The target was an RNase H type-1 domain-containing protein.

Target sequence: MVTGEGCWLVYADGASRGNPGPASIGAVIFDDKNRECHRISEPIGRATNNEAEYRAAIAGVEAALALGARHVELRMDSELVVRQLDSRYRVRNPGLKRLFARMKELRWRFASFRAVAIPRADNALADRLANQALDRSGA

Starting nanobody, numbered sequentially along the chain: QVQLAESGGGLVQPGGSLRLSCSASGGITRFLRMGWYRQAPGKQRELVASIRLLWEAITNYADSVKGRFTISRDNVEKRVYLEMNNLKPEDTAVYYCNADRARTEYWGQGTQVTVSS

Computed backbone of the complex, before any changes:
Amino acid sequence: MVTGEGCWLVYADGASRGNPGPASIGAVIFDDKNRECHRISEPIGRATNNEAEYRAAIAGVEAALALGARHVELRMDSELVVRQLDSRYRVRNPGLKRLFARMKELRWRFASFRAVAIPRADNALADRLANQALDRSGA
Amino acid sequence: QVQLAESGGGLVQPGGSLRLSCSASGGITRFLRMGWYRQAPGKQRELVASIRLLWEAITNYADSVKGRFTISRDNVEKRVYLEMNNLKPEDTAVYYCNADRARTEYWGQGTQVTVSS
Repeated sequence: MVTGEGCWLVYADGASRGNPGPASIGAVIFDDKNRECHRISEPIGRATNNEAEYRAAIAGVEAALALGARHVELRMDSELVVRQLDSRYRVRNPGLKRLFARMKELRWRFASFRAVAIPRADNALADRLANQALDRSGA
Repeated sequence: QVQLAESGGGLVQPGGSLRLSCSASGGITRFLRMGWYRQAPGKQRELVASIRLLWEAITNYADSVKGRFTISRDNVEKRVYLEMNNLKPEDTAVYYCNADRARTEYWGQGTQVTVSS
């Protein structure tokens, strides 16, 4: 980001016990002054690993949009999801097409949107939030 | 200044049902999550149910109410509801509507639910 208006950061992670299996989402949103402003930790029923990753991304990005973000960087440790959002990979899975379509709609709502793959160690809080939601649901 | 308003509490026999409603001044779309907490005499306030007010509704329930209570939202009426079925004496408490936006939480004044024969 080259402007002083700043970019909001969304860390997102999906978890699934089985593929498919009991699943959850975790996300943490930082505003453009690097202040943590929202957390997400929710069970989502049964899903595949990739479905949970997409739903975590959607929930986190929607929260940032609702809170007023105009510029957003989505950070995830799922290289597949990030590359699909970059339009470098084709989304062939029918279950993922609906979620991908929602992410495309959300991208148009921002002045800028970027998805970035990060190391798992750098996504620890989002991962912990997702796992806590699974633990609470008894899965 | 945000104001949350609960309604629907009351006295009901065991096995009965109640529907709690919560509205917010200015509507509910400003919040990321709304939910219900309850507090029985001498006990700490506990989460009962929550719902995320985003594209896809995501709900969460305390173990003690799963299968009996349902939280939902109505974007037209701008309300969040708690349907409480098969009520038990243990459900007796003051029920509080709760909402959050970013790191700010908002609370209602509470509505009494009493389950007694």

All structures and binding effects described here were computed, and it would take experiments to confirm them.

The first step changed binder Leu32 to Lys in CDR1 and Ile58 to Trp in CDR2. Leu32 had rested against target His38, Ala63 and Leu67, and binder Ile58 against target Glu42 and Ile44. The predicted effect was strongly negative, and the starting design remained the running best. No reliable binding arrangement emerged. A charge in a largely nonpolar patch or a bulky ring against the target strand could each have been responsible.

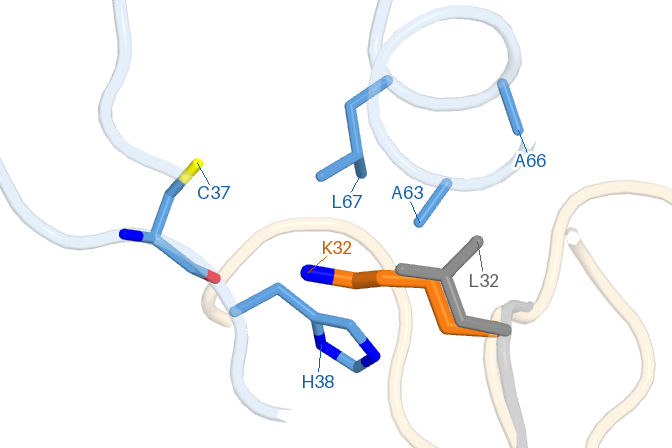
Leu32 to Lys is overlaid on the earlier pose near target His38, Ala63 and Leu67, with the old side chain gray, the new one orange and target residues blue. The close-ups each come from a single predicted structure, whose polar contacts are dashed; the text counts only contacts that most of the models share.

In the binder's CDR3, Arg103 to Asn replaced a residue that touched target Glu36 and Cys37 and shared a backbone hydrogen bond with the latter. The variant ranked far lower than the running best and could not be placed with confidence. Asparagine can make the same backbone bond, so arginine's length or charge probably mattered.

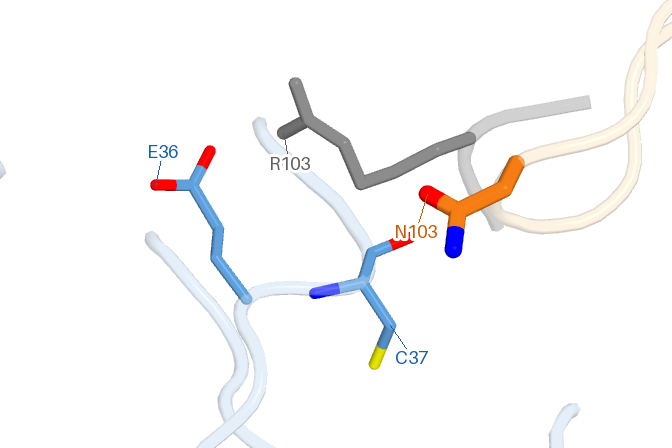
Arg103 to Asn is shown beside target Glu36 and Cys37.

Next came binder Glu56 to Tyr, at a CDR2 position that formed a salt bridge with target Arg55. This had a large negative predicted effect. The binding geometry was left uncertain, though the rigid aromatic ring may have fitted poorly against the target helix.

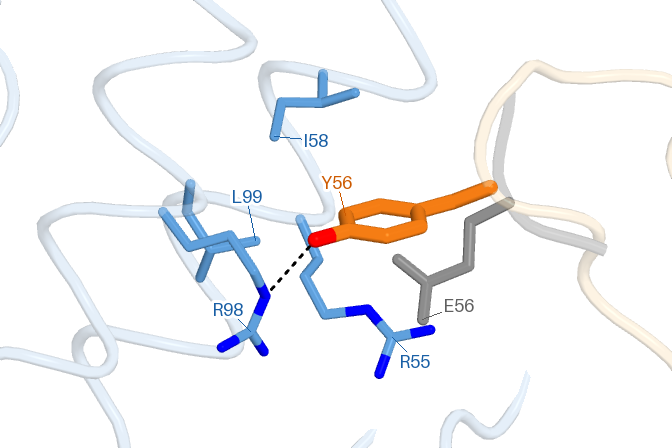
Glu56 to Tyr is shown with target Arg55, Ile58, Arg98 and Leu99.

Two CDR3 substitutions followed, Asp100 to Glu and Arg101 to Tyr. Asp100 had only grazed target His38, while Arg101 lay against target Leu67 and hydrogen-bonded to the backbone of target Ala66. The pair ranked higher and became the running best.

Glu100, longer by one carbon, now settled against His38, and Tyr101 kept the Leu67 contact without the hydrogen bond. Elsewhere, binder Leu54 reached target Ala59, binder Trp55 traded packing against target Glu62 for Arg98, and framework Asn60 hydrogen-bonded to target Glu42. Binder Ala102 lost its packing against target Cys37. Glutamate's extra reach may have helped, but neither substitution was tested alone.

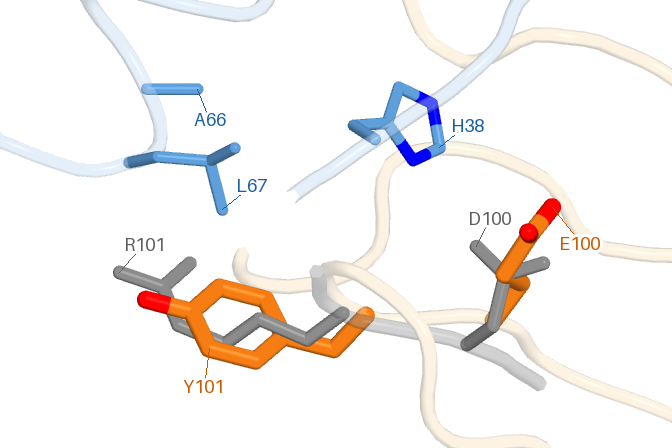
Asp100 to Glu and Arg101 to Tyr are shown with target His38, Ala66 and Leu67.

On that design, the next step combined Tyr101 to Arg with Ala102 to Gly in CDR3. The tyrosine had contacted target Leu67, and the alanine had made a backbone hydrogen bond to target His38. The predicted effect was positive, so the running best now carried Glu100, Arg101 and Gly102. Arginine recovered the bond to the target Ala66 backbone while still touching Leu67, and glycine kept the His38 bond. The gain could have come from the restored bond, from glycine's greater backbone freedom, or from both.

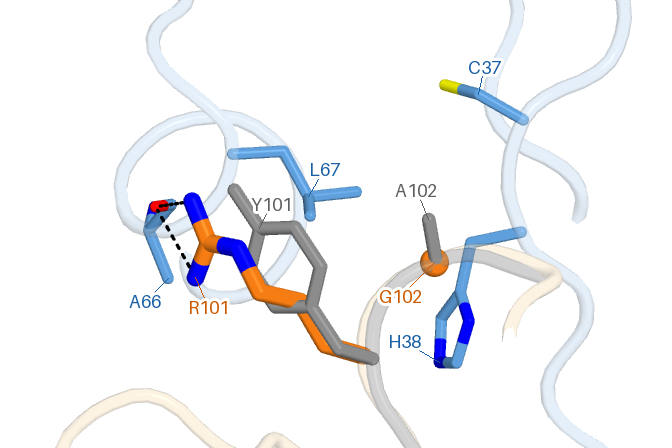
Tyr101 to Arg and Ala102 to Gly are shown with target Cys37, His38, Ala66 and Leu67.

Binder Leu54 to Lys was then paired with Arg101 to Phe. Leu54, in CDR2, had sat against Ala59 and Glu62 of the target helix, with Arg101 farther along it at Ala66 and Leu67. The result ranked far lower, with no dependable model of the complex. Phenylalanine cannot supply arginine's side-chain hydrogen bond, and lysine may have been costly to bury, but their effects could not be separated.

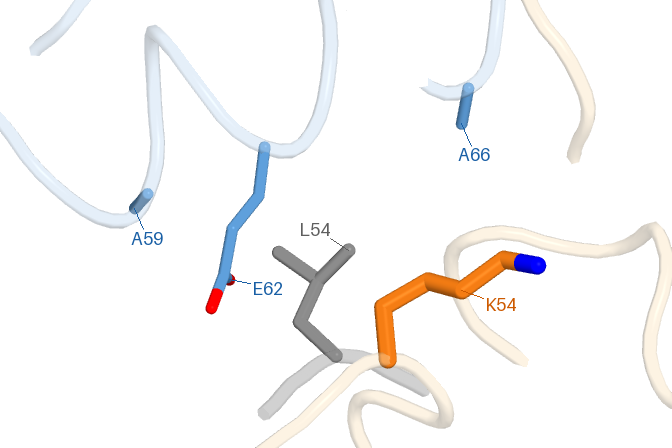
Leu54 to Lys is shown near target Ala59, Glu62 and Ala66.

Another step changed the CDR2 neighbors Leu54 to Tyr and Trp55 to Phe. Leu54 had touched target Ala59 and Glu62. Trp55 had nestled among target Ile58, Arg98, Leu99 and Arg102, with a backbone hydrogen bond to Glu62. The predicted effect was sharply negative.

The binder shifted on the target. Tyr54 hydrogen-bonded to target His38 and touched Ile40, Ala59, Glu62 and Ala63. Phe55 kept the backbone bond but lay against target Arg55, Ile58 and Ala59, away from the helix bearing Leu99. Binder Arg101 gained a bond to the target Leu67 backbone, whereas binder Arg52 lost its hold on target His38 and Ile40, and binder Arg33 lost its salt bridge to target Glu42. The new contacts apparently did not make up for those displaced.

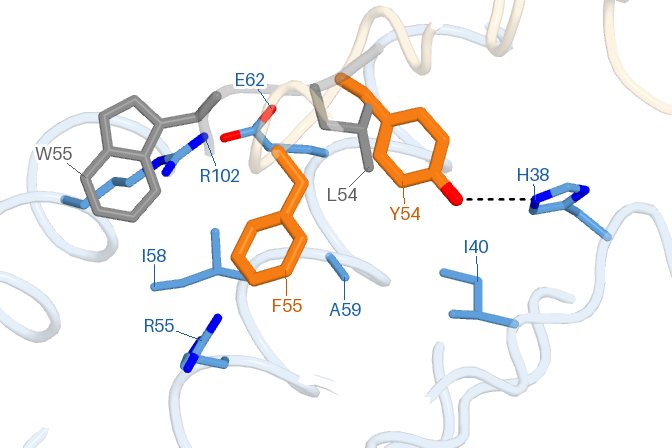
Leu54 to Tyr and Trp55 to Phe are shown with target His38, Ile40, Arg55, Ile58, Glu62 and Arg102.

Binder Leu32 to Trp and Arg103 to Ile came next. Leu32 had been in contact with target His38, Ala63 and Leu67, and Arg103 had paired its backbone with target Cys37. This design ranked far lower than the running best, and its position on the target was unresolved. Tryptophan may have overfilled the leucine's site, and isoleucine lacked arginine's reach and charge.

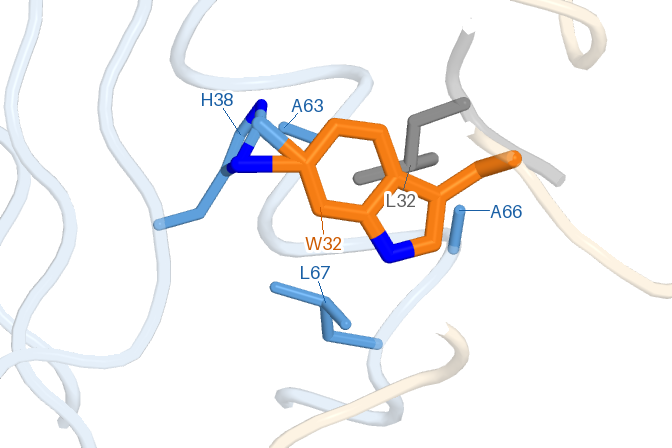
Leu32 to Trp is shown with target His38, Ala63, Ala66 and Leu67.

In CDR3, Gly102 to Asn and Arg103 to Phe altered the residues that made backbone hydrogen bonds to target His38 and Cys37, respectively. Together they had a strongly negative predicted effect. Asn102 merely brushed target Cys37 and Leu67, and although Phe103 spread over target Glu36 through Arg39, neither backbone bond remained. Binder Glu100 also lost its His38 contact, and binder Arg33 its salt bridge to target Glu42. Broader packing seemed a poor exchange for hydrogen bonding along the strand.

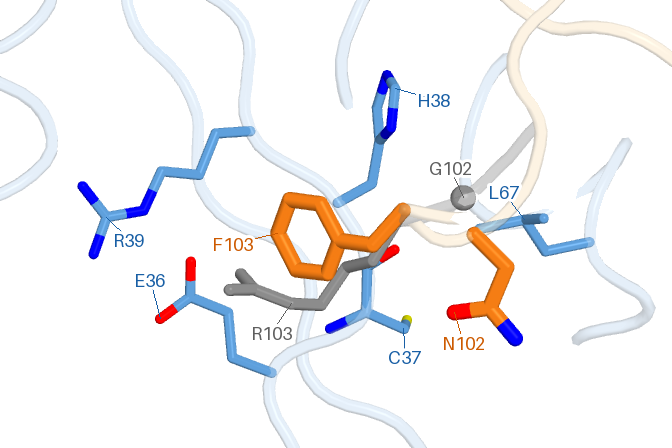
Gly102 to Asn and Arg103 to Phe are shown with target Glu36, Cys37, His38, Arg39 and Leu67.

The following step changed binder Glu56 to Leu, where the glutamate had by then formed salt bridges with target Arg55 and Arg98. The variant ranked higher and was carried forward as the running best.

Leu56 fitted against target Arg55, Ile58 and Ala59 and made a backbone hydrogen bond to Glu62. Binder Leu54 gained contact with target Ala66, while binder Leu32 left target Ala63, and binder Arg33 and Arg52 lost their salt bridges to target Glu42. Exposed salt bridges often contribute little because water competes for the charges, so covering nonpolar helix surface was probably worth more. The earlier tyrosine result suggested that size and shape mattered here too.

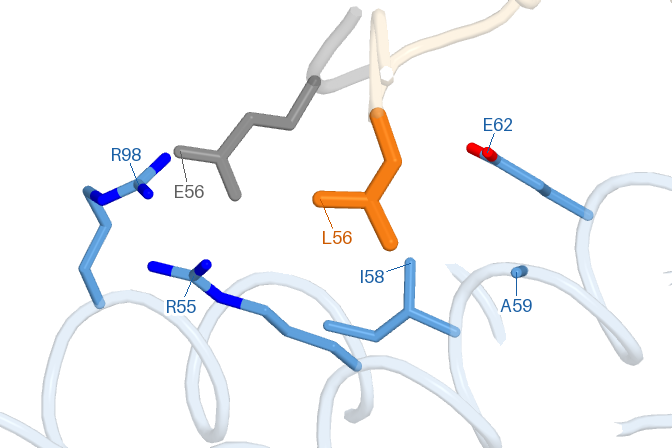
Glu56 to Leu is shown with target Arg55, Ile58, Ala59, Glu62 and Arg98.

Binder Leu32 to Thr replaced a side chain that still touched target His38 and Leu67. The predicted effect was strongly negative, and no trustworthy pose was found. As a lone substitution, it showed that this position was sensitive in its own right. Threonine was probably too short and polar to span the gap between the target's strand and helix.

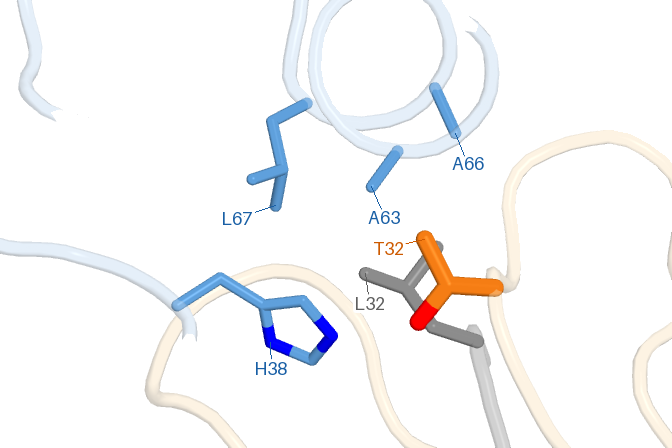
Leu32 to Thr is shown near target His38, Ala63, Ala66 and Leu67.

In CDR2, Ile58 to Val was combined with Thr59 to Ser. The isoleucine had leaned on target Ile25 and Ile44, while the threonine scarcely reached target Pro43. The pair ranked far lower. Val58 made only glancing contacts, Ser59 made no consistent ones, and binder Leu56 came away from target Ile58 and Ala59, although binder Arg52 and Asn60 regained polar bonds to target Glu42. Trimming the side chains may have loosened the nonpolar packing of the whole loop.

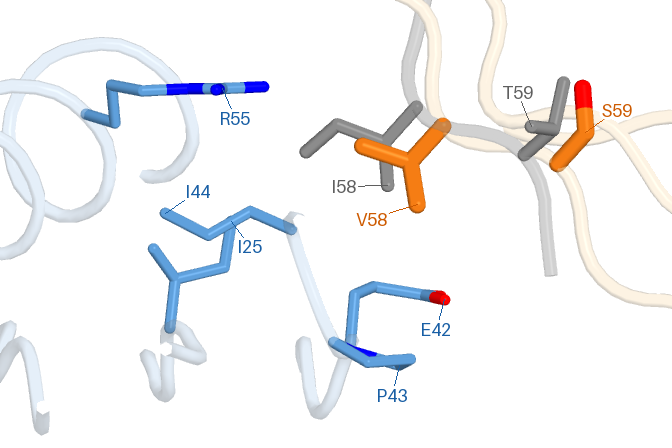
Binder Ile58 to Val and Thr59 to Ser are shown with target Ile25, Glu42, Pro43, Ile44 and Arg55.

Binder Leu54 to Phe was tried next, with the leucine now lying against target Glu62 and Ala66. Its predicted effect was negative. Phe54 contacted target Ile40 and Ala59 instead. Binder Arg52 gained bonds to target Glu42 and the Arg39 backbone, but binder Leu56 lost its packing against target Ile58 and Ala59 and its backbone bond to Glu62. The ring seemed to find room at the expense of Leu56.

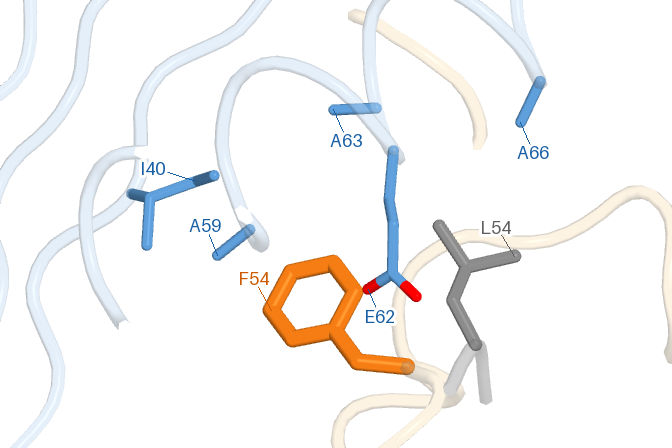
Leu54 to Phe is shown with target Ile40, Ala59, Glu62, Ala63 and Ala66.

A further step joined Arg52 to Pro in CDR2 with Gly102 to Arg in CDR3. Both old residues had hydrogen-bonded to target His38, and Arg52 had also lain across target Ile40 and Glu42. The design ranked far lower and gave no convincing bound arrangement. Proline removed a hydrogen-bonding side chain and may have distorted the backbone, while arginine may have crowded the glycine's site.

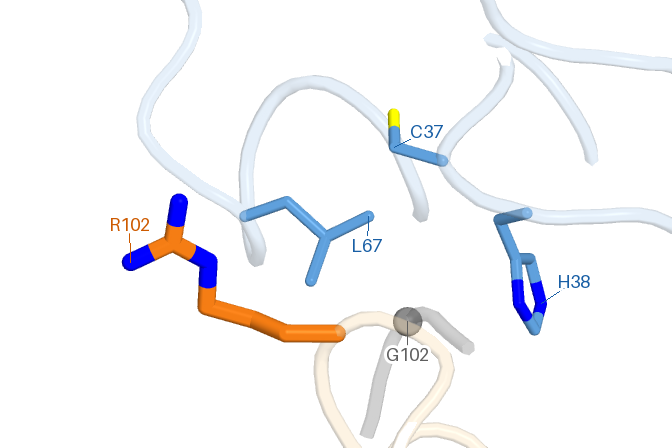
Gly102 to Arg is overlaid on the earlier pose near target Cys37, His38 and Leu67.

Binder Arg103 to Glu reversed the charge of a residue that hydrogen-bonded to the backbones of target Glu36 and Cys37 and rested against the latter. A large negative predicted effect followed. Glu103 hardly reached either residue, and across the interface binder Leu56 again lost target Ile58 and Ala59. Repulsion from Glu36 was a plausible cause, though the earlier result with neutral asparagine suggested that losing arginine was costly in itself.

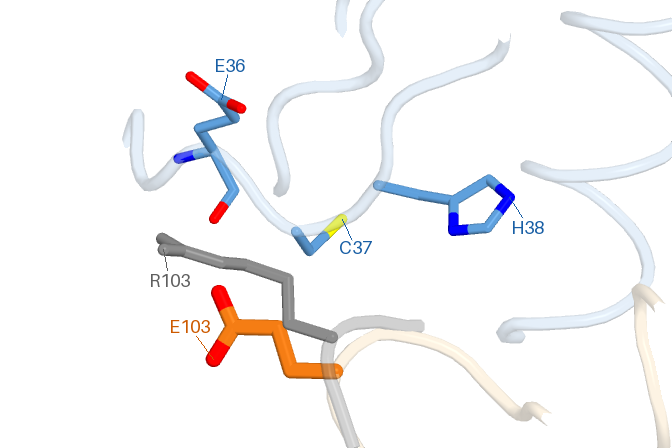
Arg103 to Glu is shown beside target Glu36, Cys37 and His38.

Binder Leu56 to Pro and Arg101 to Pro were then made together. Both old residues had engaged the same target helix, Leu56 at Arg55, Ile58, Ala59 and Glu62, and Arg101 at Ala66 and Leu67. The variant ranked far lower, with its binding mode undetermined. Proline lacks a backbone hydrogen-bond donor and restricts the chain, so either loop could have lost its shape.

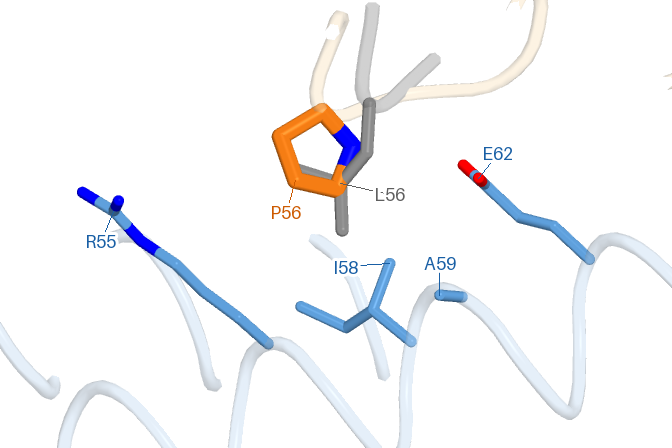
Leu56 to Pro is shown with target Arg55, Ile58, Ala59 and Glu62.

Within CDR2, Leu56 to Tyr was paired with Ile58 to Thr. The leucine had covered target Arg55, Ile58 and Ala59, and the binder's isoleucine had met target Ile25 and Ile44. The predicted effect was strongly negative, and the complex could not be modelled reliably. Tyrosine had already fared poorly at this position alone, and threonine may also have weakened a nonpolar contact.

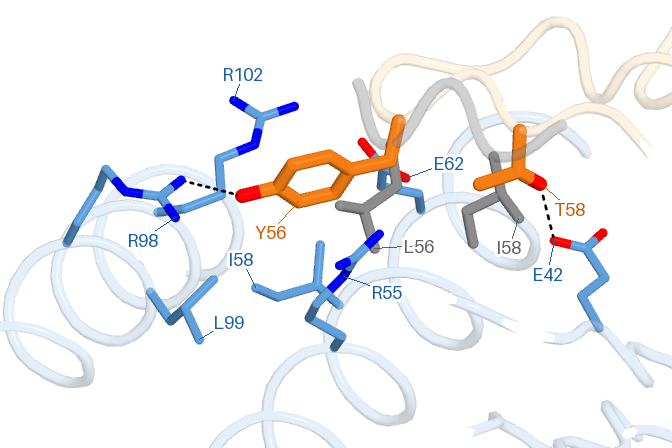
Binder Leu56 to Tyr and Ile58 to Thr are shown with target Glu42, Arg55, Ile58, Glu62 and Arg98.

The best design overall carried Glu56 to Leu, Asp100 to Glu and Ala102 to Gly. It ranked far higher than the starting nanobody, and its interface was predicted with confidence.

Final sequence: QVQLAESGGGLVQPGGSLRLSCSASGGITRFLRMGWYRQAPGKQRELVASIRLLWLAITNYADSVKGRFTISRDNVEKRVYLEMNNLKPEDTAVYYCNAERGRTEYWGQGTQVTVSS

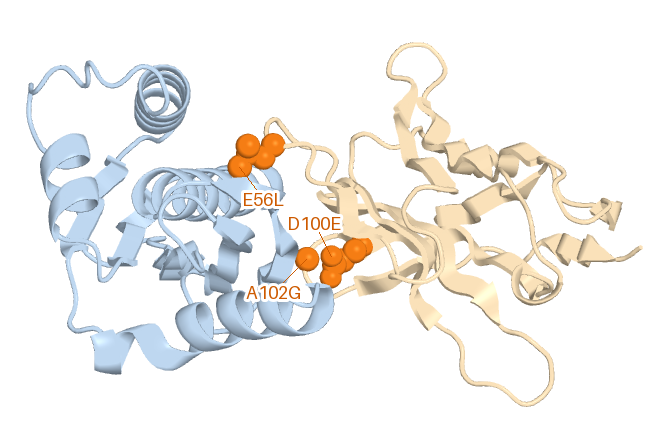
The final complex is shown with the target pale blue, the binder pale orange and the side chains that differ from the start as orange spheres.

Against this target, the predictions favored medium-sized aliphatic side chains over much of the interface. Binder Leu32 bridged target His38 and Leu67, binder Leu54 and Leu56 lined the helix around target Glu62, and binder Ile58 met target Ile25 and Ile44. Leucine at position 56 was preferred even at the cost of salt bridges. Binder Trp55 spanned two target helices, though its contribution was never isolated.

Along the target strand, the favored contacts were more polar. Binder Arg52, Glu100 and Gly102 gathered around target His38, and binder Arg103 bonded to the backbone of target Glu36 and Cys37. Nearby, binder Arg101 held the backbone of target Ala66.

The clearest choices to avoid in the binder were threonine at 32, phenylalanine at 54, tyrosine at 56, and asparagine or glutamate at 103. With less certainty, because they came in paired substitutions, the predictions also disfavored lysine at the nonpolar sites, proline at contact positions, large residues at 102 and replacements for isoleucine at 58.